# Fitting a helical minibinder to a DUF1579 protein

The surface this binder covered was a patch of β-strands rich in aromatic side chains, bordered by loops that carried exposed tryptophans and several charged residues. It belonged to a bacterial DUF1579 domain-containing protein.

Target sequence: MAANKFLKGALGHWAGESKLHLSWLEDETRRVQKGPSELHVDLDESGAFATVTYWWTYEGKKQEGVMTVVCDEKRKKCFLGWVDAWHMNYDLMRFEGELKDDSVGGFGKYFVGEGEPEWGWTIEIVDAGQQLKMRMENVTPGGEKEWAVEAIYSRA

Starting binder, 92 residues: MDRDELRDLYRRFLRMSLFALDNGFENMLQARAVFSTLFSFFRMADEANDEDFDRLFEKAEDRLDDFEKQHFDDDDLDELEEYFEALERRRR

In the starting model, binder helices 1 and 2 flanked the target's W24, the loop between them ran beside target residues 87–91, and helix 3 reached the target's E116. All structures and effects on binding described here came from computational prediction, and none was measured in a laboratory. Each step made an edit to the best design so far, the incumbent, and was compared with it.

## Helix 2 and the aromatic patch

The first step was A33→H, at a binder alanine that nestled against the target's Y110, V112 and W119. Predicted binding was sharply reduced, and the edit was dropped. The histidine kept contact only with W119, and the binder shifted, losing the hydrogen bond from its L29 backbone to target Y110 and the contact of its Q30 with target F111. The space probably suited a methyl group and could not hold a polar ring.

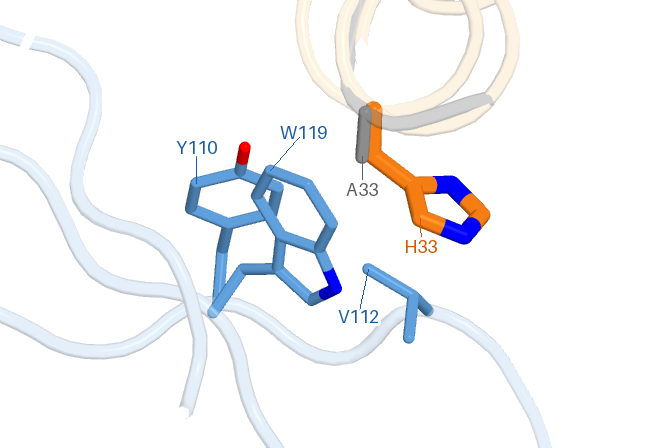
Binder edit A33→H near target Y110, V112 and W119, with the old side chain in gray, the new one in orange and target residues in blue. Only one of the repeated predictions is pictured each time, with dashes for its possible hydrogen bonds; only those that persist from model to model count as bonds in the text.

Next came F35→L, replacing a binder phenylalanine that rested on the target's W24. This was predicted to impair binding, so F35 stayed. Leucine still reached W24, but binder S17 lost its hydrogen bond to that tryptophan and binder Q30 came away from target F111. A broad aromatic face may have held W24 in place better than a smaller aliphatic group.

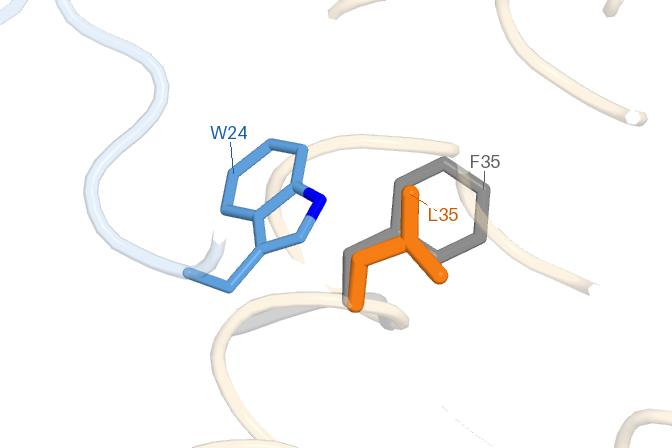
Binder edit F35→L beside target W24.

F35→V altered the same contact with target W24. It was predicted to destabilize the complex severely and was discarded. The model could no longer place the binder reliably, leaving no contacts to interpret. Valine is shorter than leucine and less comfortable in a helix, so both results fitted a need for reach and bulk here.

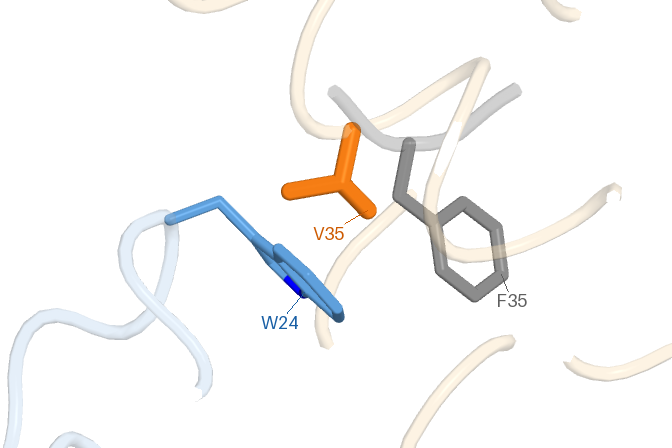
Binder edit F35→V beside target W24, with the variant overlaid on the earlier design's pose.

Farther along helix 2, D46→R reversed the charge of a binder residue with no consistent target contact. Predicted binding was improved, and this design became the incumbent. The arginine found no stable partner either. Elsewhere, binder Y10 gained a hydrogen bond to target E26, and the binder's L21 backbone gained one to target Y58, while binder S17 lost its bond to W24 and binder L18 left target L25. A more favorable charge near the target's acidic loop was a plausible cause, though no direct contact showed it.

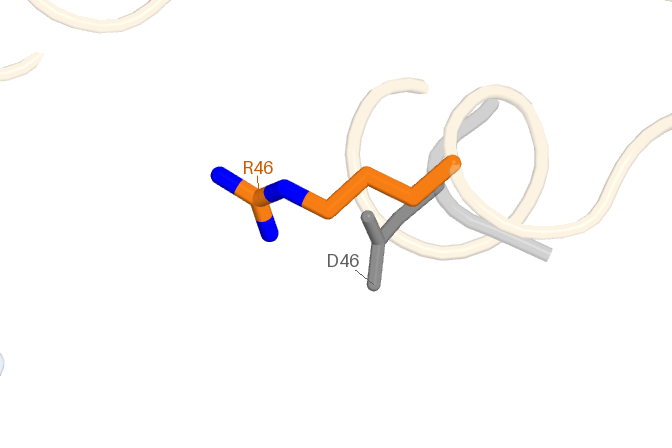
Binder edit D46→R, with no target residue near enough to be drawn.

## The connecting loop and adjoining helix 2

N27→G removed a binder loop side chain that only grazed the target's H87, M88 and D91. The edit was predicted to diminish binding and was not kept. Glycine brushed H87, M88 and N89, and binder S17 regained its bond to W24. However, the backbone hydrogen bond between binder E26 and target N89 disappeared, as did the binder's L21 bond to Y58 and Q30 contact with F111. Glycine's flexibility probably loosened the loop.

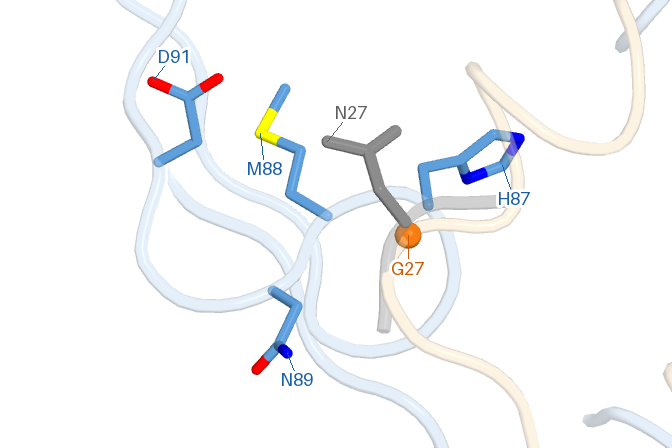
Binder edit N27→G near target H87, M88, N89 and D91.

In helix 2, S36→V replaced a binder serine lying against the target's W119. It was predicted to stabilize the complex and joined R46 in the incumbent. Valine kept the W119 contact, while binder F39 now leaned on target E26 and binder R46 formed a salt bridge with that glutamate. The binder's L29 backbone lost its bond to Y110. A small hydrophobic group likely matched the tryptophan better than a hydroxyl did, and may have settled the helix closer to the target's loop.

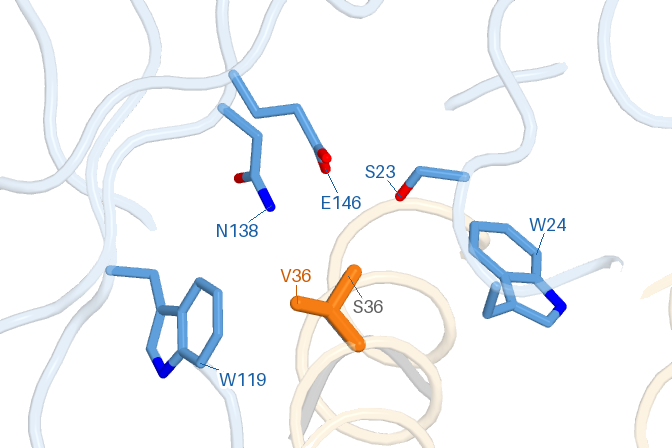
Binder edit S36→V among target S23, W24, W119, N138 and E146.

The following step, V34→H, changed a binder valine that lightly touched the target's V112. Predicted binding was reduced, and V34 remained. Histidine made fuller contact with V112 and reached target E116, but the binder lost its L21 bond to Y58, its Q30 contact with F111 and its F39 contact with target E26. The larger ring may have gained local contact by nudging the helix out of position.

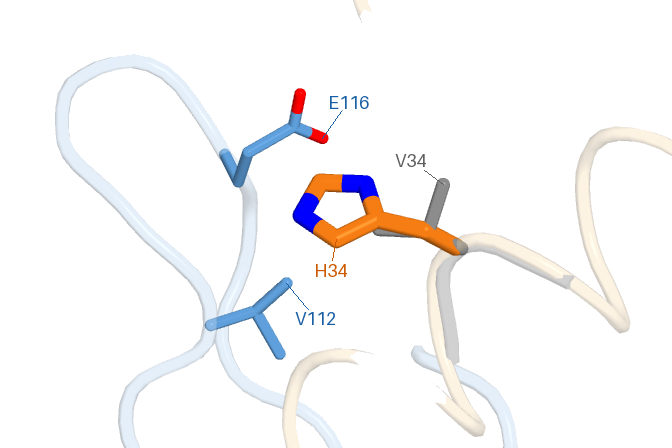
Binder edit V34→H beside target V112 and E116.

F25→S returned to the binder's loop, at a phenylalanine without a lasting target contact. The prediction was for impaired binding, so the incumbent stood. Serine made no steady contact either, yet binder L21 lost its bond to Y58, and binder F39 and R46 both let go of target E26. The phenylalanine may have supported the binder's own fold, although the interface contacts could not establish that.

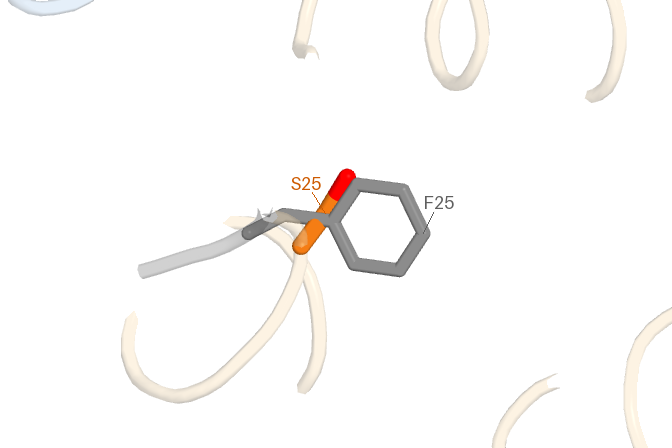
Binder edit F25→S, with no target residue within drawing range.

N27→G was then made in the incumbent carrying V36 and R46, where the asparagine still skimmed target H87, M88 and D91. Here it was predicted to diminish binding greatly and was rejected, with no dependable bound arrangement emerging. A loosened loop would fit both glycine results, but the contacts did not explain why this background suffered more.

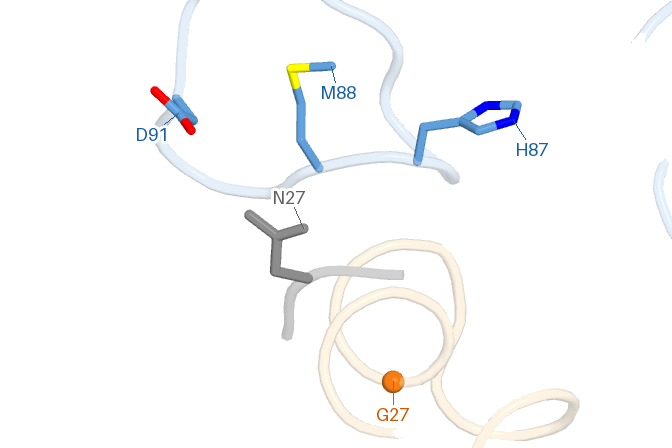
Binder edit N27→G near target H87, M88 and D91, superimposed on the earlier design's pose.

E26→D shortened the binder's own E26, whose backbone was hydrogen-bonded to the backbone of target N89. Predicted binding was drastically reduced, and the edit was set aside. The binder's placement became uncertain even though the charge was preserved. Aspartate holds its carboxylate closer to the main chain and may have favored a different loop shape.

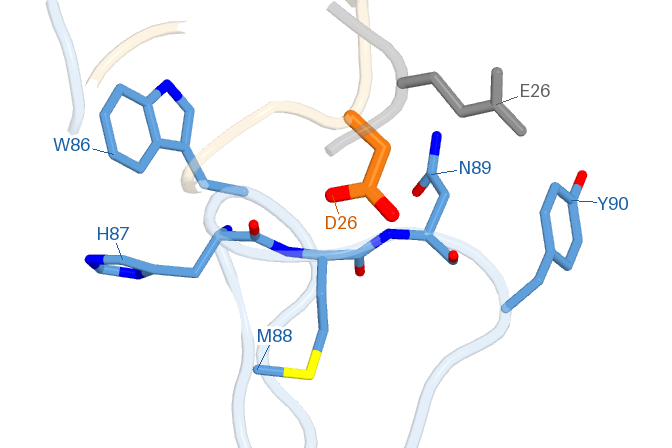
Binder edit E26→D near target W86, H87, M88, N89 and Y90, shown on the earlier design's pose.

E26→G took away the side chain at that same backbone link to target N89. This step was predicted to destabilize the complex and was not carried forward. Glycine made only a glancing contact with N89, and binder F39 and R46 lost their hold on the target's E26. The glutamate had probably helped position its own backbone, though it was unclear why removing it cost less than shortening it.

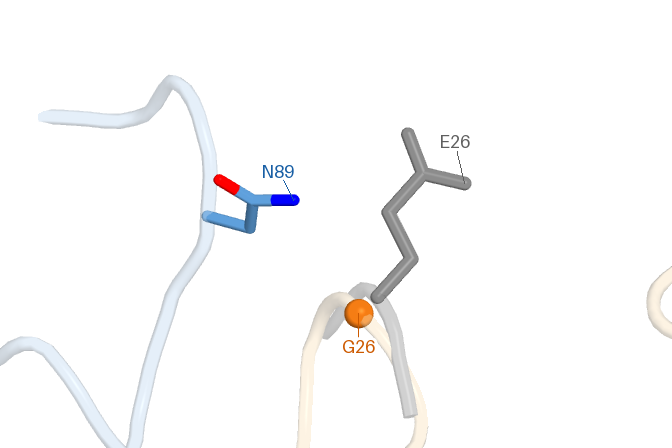
Binder edit E26→G beside target N89.

## Helix 1, helix 3 and the loop's edge

L21→I changed a binder leucine in helix 1 that sat among the target's L22, W24, L25 and W86 and bonded to Y58 through its backbone. The swap was predicted to impair binding, and leucine was retained. Isoleucine lay against only Y58 and W86, while binder D22 picked up a hydrogen bond to Y58. The two side chains are the same size, so branching nearer the backbone probably kept isoleucine from filling the hydrophobic niche.

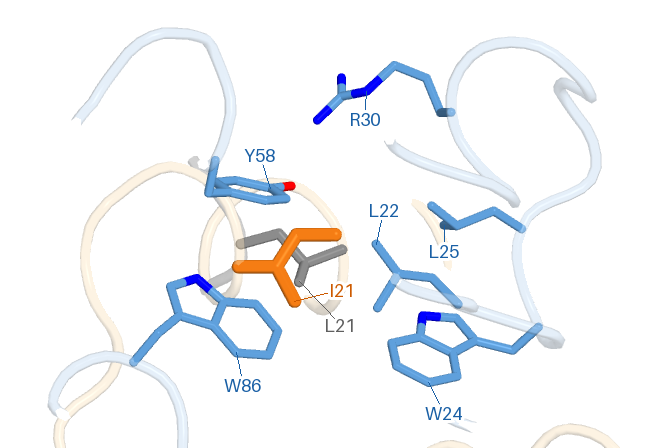
Binder edit L21→I among target L22, W24, L25, R30, Y58 and W86.

On helix 3, R63→N replaced the binder arginine that formed a salt bridge with target E116. A large reduction in binding was predicted, leaving the incumbent in place. The model offered no trustworthy docking. Asparagine is short and neutral, so lost reach, lost charge or both could have been responsible.

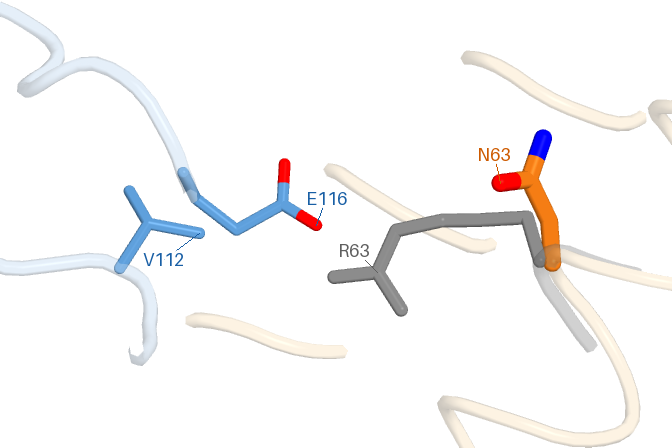
Binder edit R63→N near target V112 and E116, overlaid on the earlier design's pose.

E26→F put an aromatic ring on the binder loop residue whose backbone paired with target N89. Predicted binding was reduced, and the edit was passed over. Phenylalanine only brushed N89. Binder L29 recovered its bond to Y110, but binder L21 lost its contact with target L25 and its bond to Y58. With smaller and larger replacements alike faring worse, glutamate seemed to suit the loop's geometry, for reasons the contacts left open.

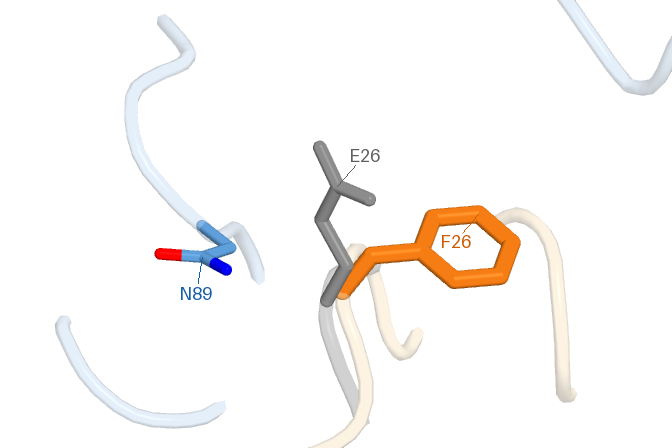
Binder edit E26→F beside target N89.

R63→Q placed an amide at the binder position that formed the salt bridge to target E116. It was predicted to destabilize the complex strongly and was not adopted. Again the binder had no well-defined position. Glutamine is longer than asparagine but also neutral, which pointed to the positive charge, perhaps together with arginine's full reach, as the requirement.

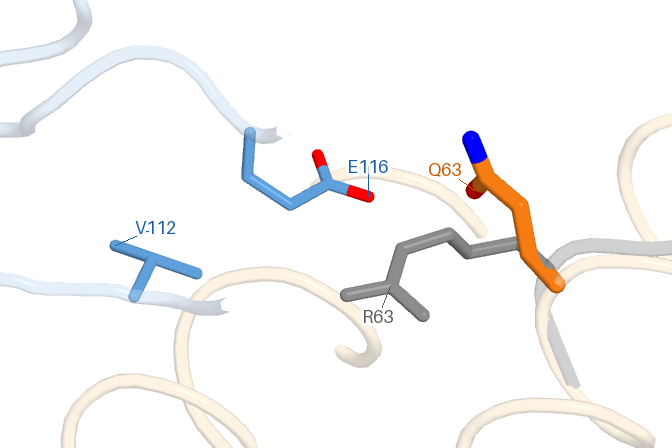
Binder edit R63→Q near target V112 and E116, superimposed on the earlier design's pose.

## What this surface asked of a binder

The best design overall carried S36→V/D46→R. Its predicted binding was greatly improved over the start, and its interface was modelled with confidence.

Final binder: MDRDELRDLYRRFLRMSLFALDNGFENMLQARAVFVTLFSFFRMAREANDEDFDRLFEKAEDRLDDFEKQHFDDDDLDELEEYFEALERRRR

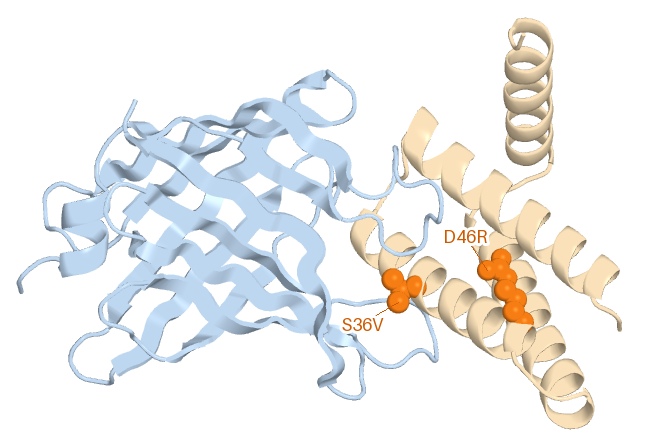
The whole final complex, with the target in pale blue, the binder in pale orange and side chains that differ from the start as orange spheres.

The predictions favored a close hydrophobic fit around the target's W24, with leucine at binder position 21 and phenylalanine at 35. Binder F13, S17, R32 and F39 completed that enclosure but were never varied. Nor were binder M28 and L29, which bonded to the backbone of target H87, with L29 also lying against M93, Y110 and W121.

Over the target's V112 and W119, the models preferred compact nonpolar side chains: alanine at binder position 33 and valines at 34 and 36. At the edges they favored arginines, at 46 facing target E26 and at 63 facing target E116. In the binder's loop they favored keeping F25, E26 and N27, whose value seemed to lie in shaping the backbone.

The changes to avoid, by these predictions, were histidine at binder position 33 or 34, smaller aliphatic residues at 35, isoleucine at 21, neutral amides at 63, and loop replacements, including glycine and even the conservative swap of glutamate for aspartate.